Editing a minibinder against a TrmE N-terminal domain

The binder covers a mostly beta-strand surface of the GTP-binding protein TrmE N-terminal domain-containing protein from Bacteroidota. One binder strand pairs with an exposed target strand, a helix lies across the neighbouring sheet, and an acidic loop meets a target loop. Structures and outcomes alike are computed here, not measured.

Target: MDRSTIAAVSTPPGVGALAVLRLSGDDAFAIADKIFKSPSHKKLSLQKPNTLHFGTINDGEKIIDEVIVSLFKAPHSYTGENSIEISCHGSVYIQQKILELLITSGARLAKTGRVYAKGRS

Starting binder: RRKKELLRRLLDELFEEFAEEYGFSYEFDDDDDDDIVVLVEFDDDDGPNYEEIYRELAAEAWDIYRAVRAQ

Structure prediction before any mutation:
């Protein structure tokens, strides 16, 4: 039953200008849609794969960070599944908050190695 | 509006440089709204490293995005 959507920070821990969080699984786009907002309010689940989208991650009406979201559809992704990458500030607070929002929206926190590893076959 | 136009110009320069180096095409899909959306299509699929290229492109695009919005 490993059809759940998994979230994790994809960049190494530590201080940096950029952090990337990855969301991978069947519901990745729908979960991201719950917290991502573009200026035109487009739904990521309706967008073409291999696109970059500029907008914000939000906790309700509160903006958490300004981000770029990159869309990948299976099998053309790092994990071989549908996936989303969220590029945000490399602050521990921002990364943790976005991860919490993804989990609250339906994702499961990845165990060590799942989201960082390429899909093994 | 002026920041969107500056941002788009800078992003266009970035994407053009990457497209020439790595062999892809790109298209901005934002003519009718305030969104910036870039579609990237790699011209050949014989390389397994286009995800790394895509991440490098996104990282530089993010730096530009933040720099323009900070003004």
């Amino acid at each position: 039953m490993d059809r759940s959507t998994i979230a994790a920070v994809s960049t190494p821990p530590g201080v940096g200008a950029l952090a990337v969080l990855r969301l991978s699984g069947d519901d990745a786009f729908a979960i991201a849609d719950k917290i991502f907002k573009s200026p035109s309010h487009k739904k990521l689940s309706l967008q073409k794969p291999n696109t970059l989208h500029f907008g914000t991650i939000n906790d309700g009406e509160k903006i958490i960070d300004e981000v770029i979201v990159s869309l990948f559809k299976a099998p053309h992704s790092y994990t071989g599944e549908n996936s989303i990458e969220i590029s945000c500030h490399g602050s521990v607070y921002i990364q943790q908050k976005i991860l919490e929002l993804l989990i609250t929206s339906g994702a499961r926190l990845a165990k060590t190695g799942r989201v960082y590893a390429k899909g093994r076959s | 509006r002026r920041k969107k136009e500056l941002l788009r110009r800078l992003l266009d320069e970035l994407f053009e440089e990457f497209a020439e180096e790595y062999g892809f095409s790109y298209e901005f899909d934002d003519d009718d709204d305030d969104d910036i959306v870039v579609l990237v299509e790699f011209d050949d699929d014989d390389g397994p490293n286009y995800e790394e290229i895509y991440r490098e492109l996104a990282a530089e695009a993010w730096d530009i995005y933040r720099a323009v919005r900070a003004q």

Edits always name binder residues. Each mutant is built on the running best, initially the starting binder, and compared with it.

Q: Would F15V/D35L/L39N/A61H hurt how this binder sticks to the target?

A: Yes, it's predicted to hurt badly. No reliable pose emerges. Leucine cannot reproduce loop residue D35's hydrogen bonds to target S38 and S40 or its salt bridge to K42, though any of the four edits could be responsible.

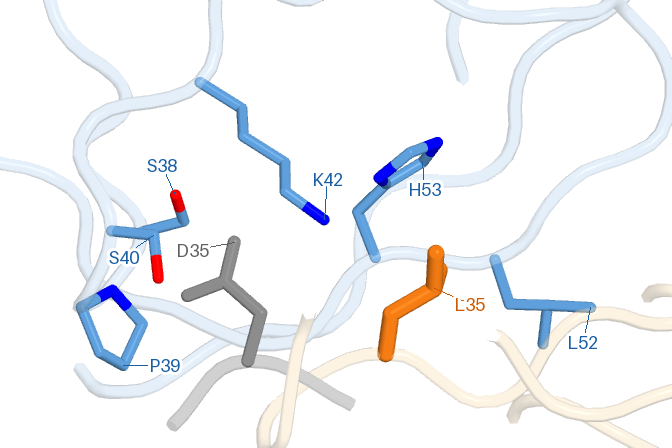
D35L near target S38, S40 and K42, overlaid on the earlier pose, with old side chains gray, new ones orange and target residues blue. Throughout, dashed lines are the polar contacts of just the one model drawn; only those that persist from model to model count as bonds in the text.

Q: With V37T/V38I/E51D, is binding tightened or loosened?

A: Seemingly neither, in the prediction. On the pairing strand, T37's hydroxyl adds hydrogen bonds to target K42 and H53. However, the shorter D51 loses target Y78, and binder I36 loses its backbone bond to target F54. Gains and losses may cancel.

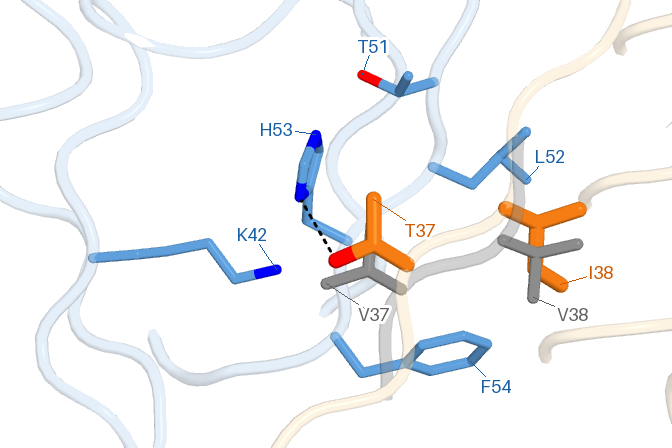
V37T/V38I beside target K42, L52 and H53.

Q: What's the verdict on F15Y/D33N/A58D?

A: Unfavourable, with weaker predicted binding. Y15 only grazes target L52, and N33 gives up the salt bridge to target K42. D58, on the second helix, bonds to target S70 but puts a charge near the hydrophobic L52 and I68, which may be costly.

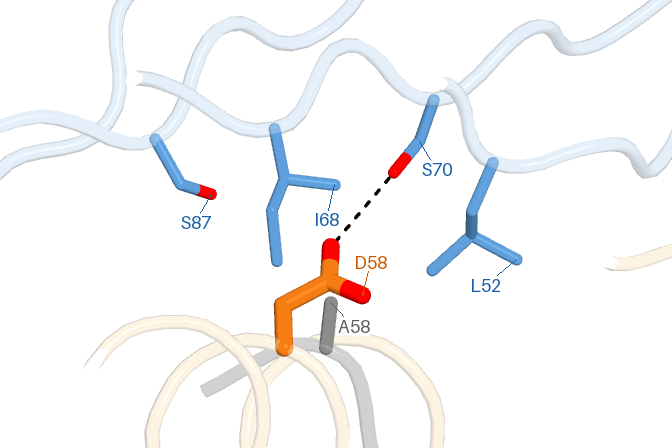
A58D among target L52, I68 and S70.

Q: Would Y50Q/A61V/R69H hurt binding?

A: Yes, it's predicted to hurt. The pose becomes uncertain. The edits remove a ring resting on target H76, add bulk near target F54 and I68, and replace an arginine paired with target E66.

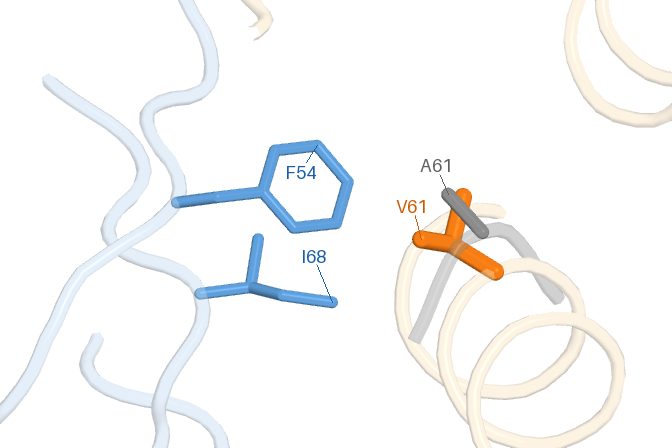
A61V near target F54 and I68.

Q: Does D33N/D43P/Y54Q/Y65W tighten or loosen binding?

A: Neither, as modelled. W65's larger ring adds target G55, V67 and I68 to tyrosine's contacts, and Q54 retains the packing on target N50, L52 and F72. Both loop salt bridges to target K42 disappear, perhaps offsetting the gain.

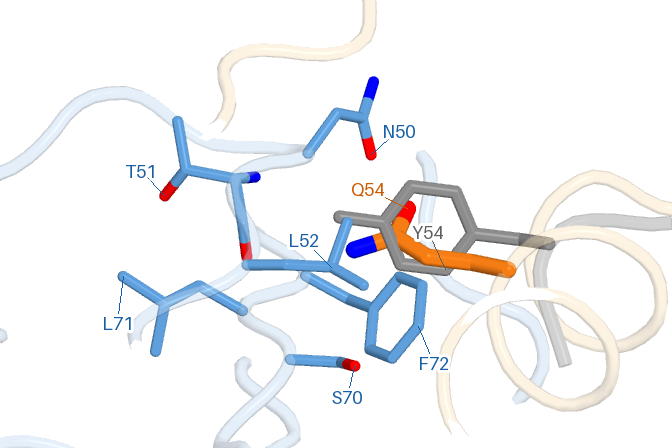
Y54Q beside target N50, L52 and F72.

Q: What's the verdict on Y54Q/R69K?

A: Neutral, with predicted binding about unchanged. Lysine preserves the salt bridge to target E66. Q54 loses target N50 and T51 but still lies against L52 and F72, so a ring seems unnecessary there.

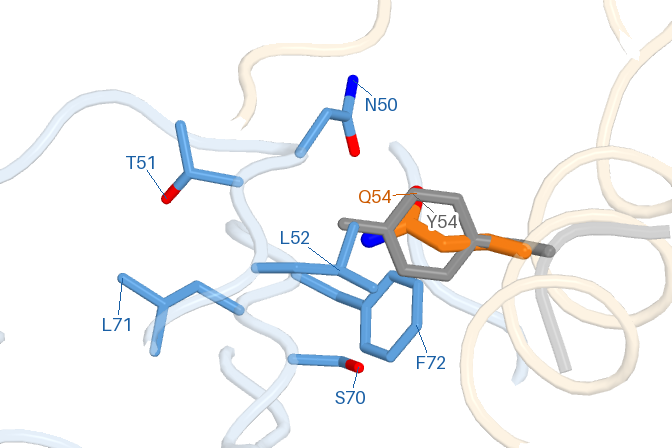
Y54Q with target T51, L52 and F72.

Q: Would V38S/L39Y/R66S hurt binding?

A: Yes, weaker binding is expected. Serine at 66 loses arginine's contacts with target E66 and H89. S38 and Y39 keep their predecessors' contacts, but binder I36's backbone bond breaks, possibly because serine supports a strand less well than valine.

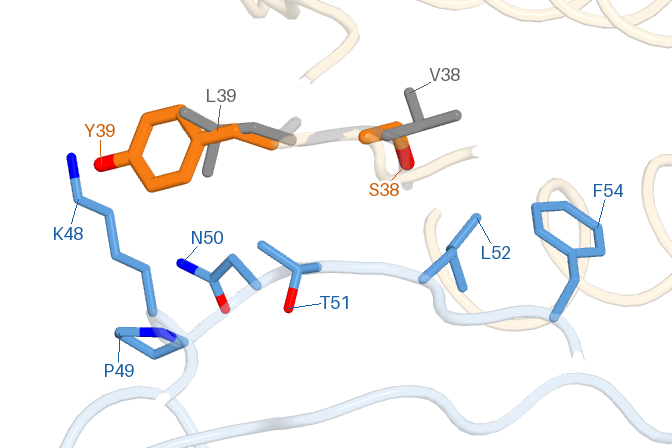
L39Y/V38S along target K48, T51 and L52.

Q: With D35F/Y50N/Y54E, is binding tightened or loosened?

A: Greatly loosened, by the look of the prediction. No dependable pose remains. Phenylalanine cannot make D35's hydrogen bonds, while the helix loses two rings and gains a charge near target L52 and F72.

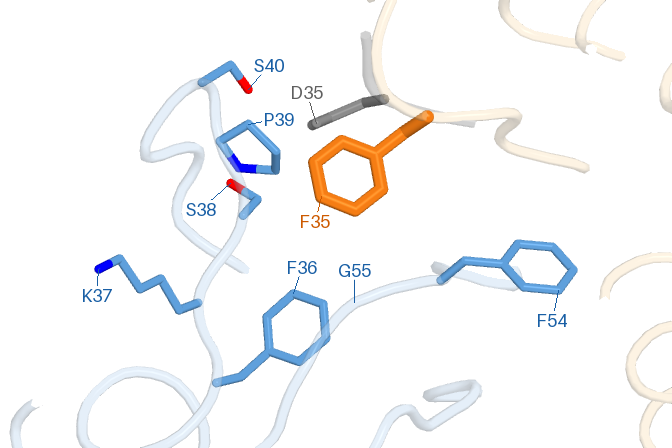
D35F near target S38, P39 and S40.

Q: What's the verdict on F15A/I36S/R69E?

A: Unfavourable, with weaker predicted binding. The binder's placement is unclear. Two hydrophobic side chains that covered target L52 and F54 shrink, and E69 would likely repel target E66.

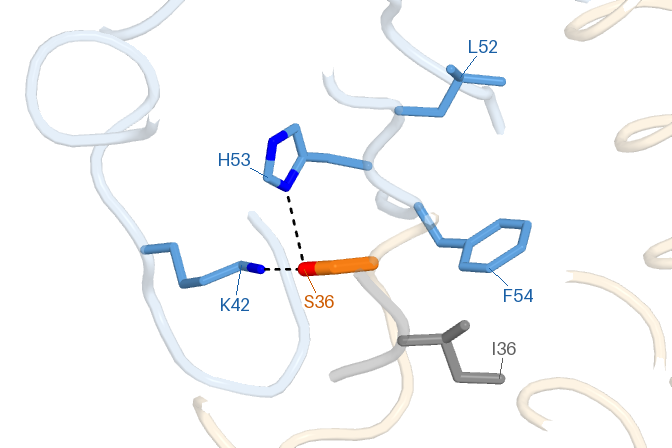
I36S near target H53 and F54.

Q: Would V40I/Y65W/R69K hurt binding?

A: No, it's actually predicted to help. I40 keeps its backbone bond to target N50 and now reaches L52. W65 spreads over target F54, G55, E66, V67 and I68, and K69 holds the salt bridge. Broader hydrophobic packing is a plausible cause, although Y65W and R69K each appeared in neutral mutants. All three edits enter the running best.

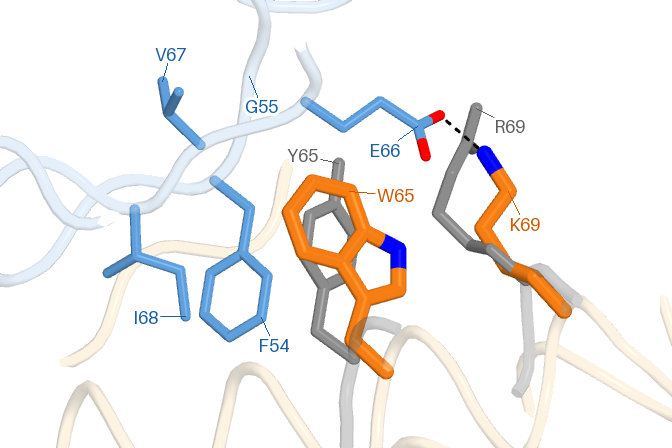
Y65W/R69K against target F54, E66 and I68.

Q: Does V38R/R55H/K69R tighten or loosen binding?

A: It loosens it sharply, as modelled. H55 keeps a hydrogen bond to target E85 but loses arginine's salt bridge there and its contacts with target S10 and V20. R38 preserves the backbone pairing, though its charge may suit this formerly hydrophobic position poorly.

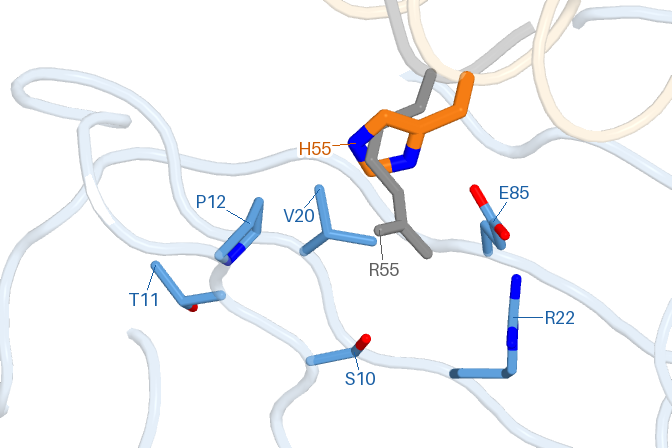
R55H near target S10, V20 and E85.

Q: What's the verdict on D35Q/A61L/R66Q?

A: Very unfavourable, with much weaker predicted binding. Q35 still bonds to target S38 and S40 but loses K42, and Q66 scarcely reaches target H89. L61 meets target L52 while binder I36 and I40 lose contacts, suggesting that the added bulk displaces the strand.

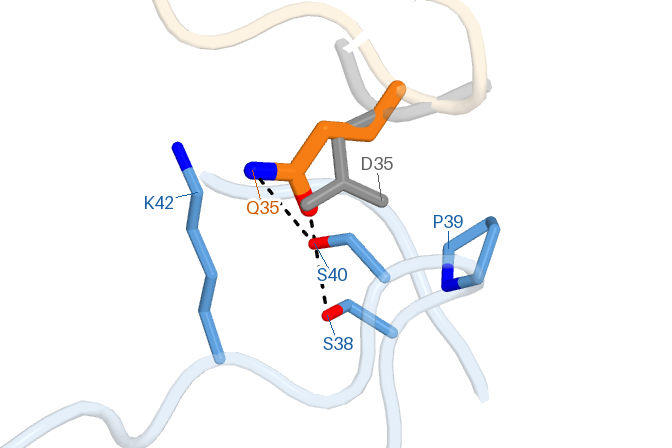
D35Q beside target S38, S40 and K42.

Q: Would L39Q/A59L/R66N hurt binding?

A: No, likely no real effect on predicted binding. Q39 adds a hydrogen bond to target P49's backbone, and L59 packs against target L18 and V20. These may make up for N66 nearly losing target H89.

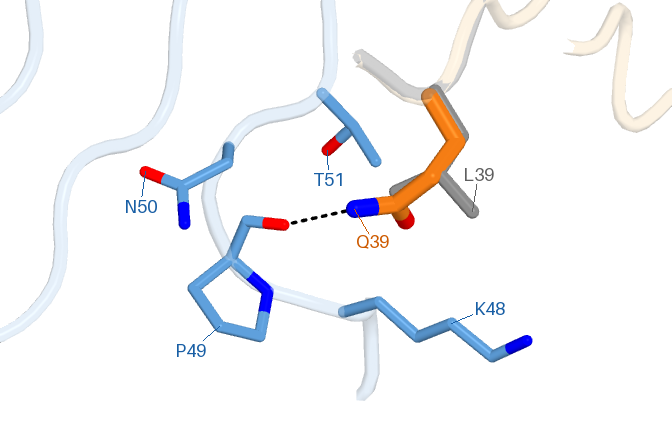
L39Q beside target K48, P49 and T51.

Q: With D33N/E51D/Y54Q, is binding tightened or loosened?

A: Tightened, by the look of the prediction. N33 touches target S40, and Q54's amide bonds to target L71's backbone. D51 keeps target F72, loses R22 and Y78, and no longer sits near the like charge of target E85. None of these edits was part of an improvement earlier, so context seems to matter. All three are carried forward.

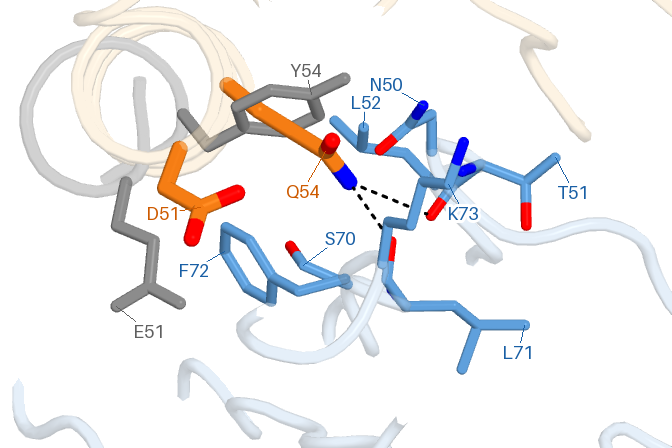
Y54Q/E51D near target N50, L71 and F72.

Q: What's the verdict on D35T/I40T/A58S?

A: Strongly unfavourable for predicted binding. T35 leaves target P39 and S40 for F54. The strand loses backbone bonds at both ends, to target N50 and F54, and S58's new hydrogen bond to target S70 apparently cannot compensate.

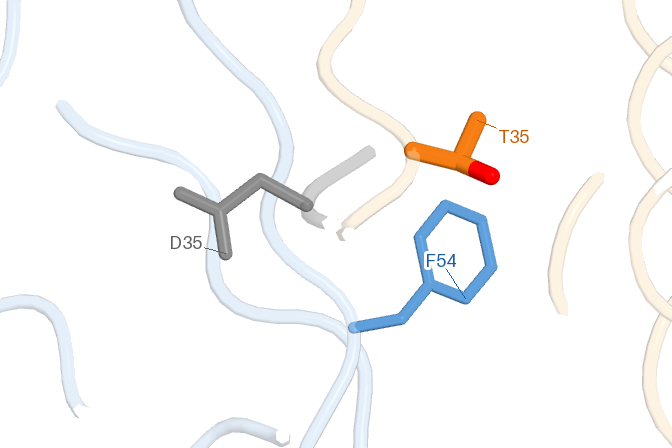
D35T near target F54, with the old binder overlaid on the new pose.

Q: Would R55Y/A58V/A61L/W62N hurt binding?

A: Yes, it's predicted to hurt a great deal. The small N62 loses tryptophan's contacts with target I68, C88 and H89, and Y55 loses the salt bridge to target E85. The binder shifts, perhaps pushed by the larger V58 and L61.

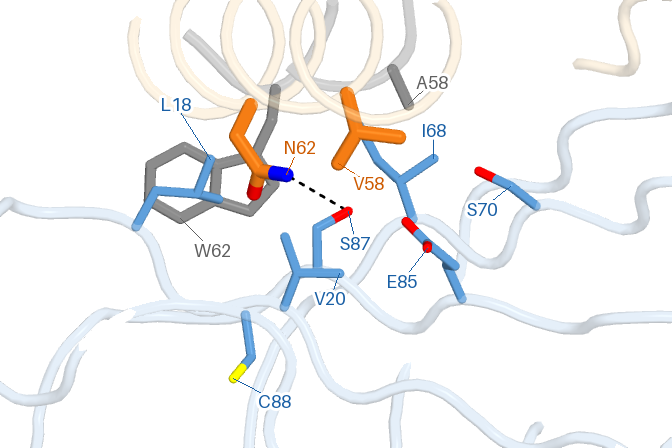
W62N/A58V among target L18, I68 and S87.

Q: Does V38I/L39G tighten or loosen binding?

A: It tightens it, as modelled. I38 keeps the backbone bond to target L52, while G39 gives up most of leucine's packing on target K48 and T51. The contacts don't explain the gain. Both edits are kept.

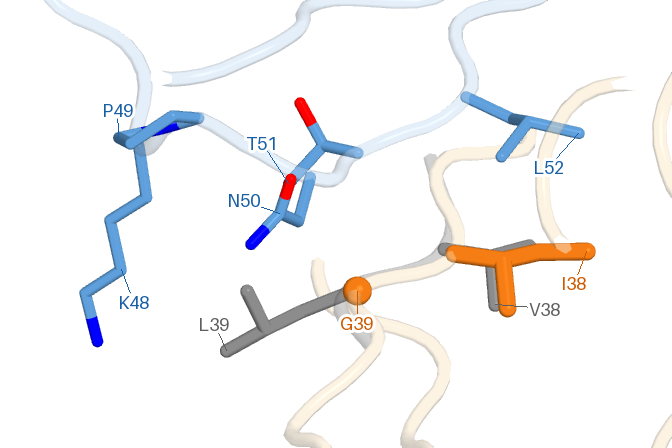
V38I/L39G along target N50, T51 and L52.

Q: What's the verdict on R1N/K4M/E27T/Y50A?

A: Favourable: predicted binding improves. None of these positions touches the target steadily before or after, as Y50 has by now left target H76. An effect on the binder's own fold is possible. All four edits join the running best.

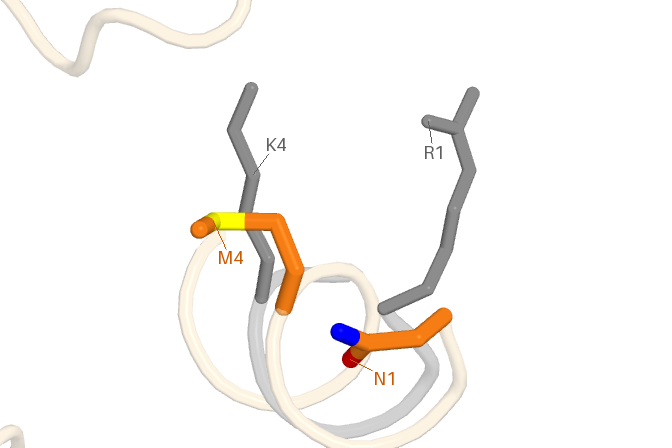
R1N/K4M, with no target residue close enough to be drawn.

Q: Would L11Y/F15I hurt binding?

A: Yes, a large loss is predicted. On the first helix, Y11 still packs on target F54, while I15 loses a light touch on target L52. Such small contact changes hardly explain the loss; packing within the binder may be disturbed.

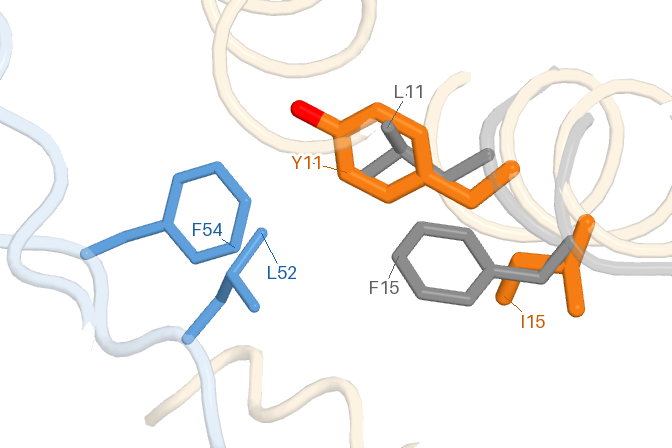
L11Y/F15I near target L52 and F54.

The best design overall is the one completed by R1N/K4M/E27T/Y50A. It has a confidently modelled interface and is predicted to bind far better than the starting binder.

Final binder: NRKMELLRRLLDELFEEFAEEYGFSYTFDDDDNDDIVIGIEFDDDDGPNADEIQRELAAEAWDIWRAVKAQ

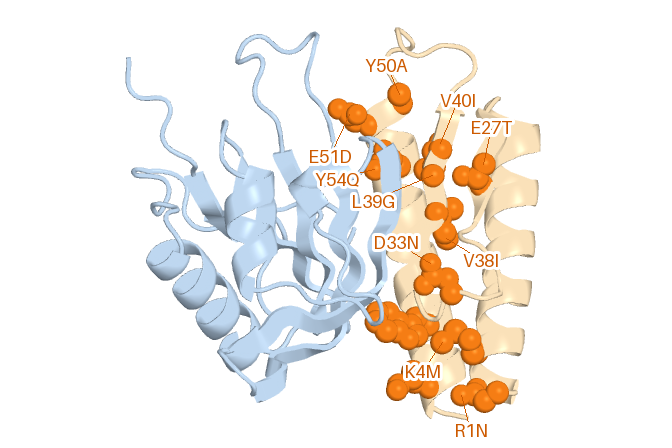
The final complex, with the target pale blue, the binder pale orange and changed side chains as orange spheres.

What the predictions favour for this target is a strand with hydrophobic, beta-branched residues at binder positions 36, 38 and 40, pairing with the backbone of target F54, L52 and N50. Binder L11 also covers target F54, and D35 hydrogen-bonds to target S40.

On the second helix, they favour large aromatics at 62, over target L18, I68 and H89, and at 65, over target F54 and V67. Glutamine suits 54, beside target L52 and F72. Positive side chains at 55 and 69 pair with target E85 and E66, while R66 appears more dispensable.

Avoid replacing binder F15 or D35, enlarging A58 or A61, or making positions 36, 38 and 40 polar. Every mutant that did so is predicted to bind more weakly, though each carried other edits too.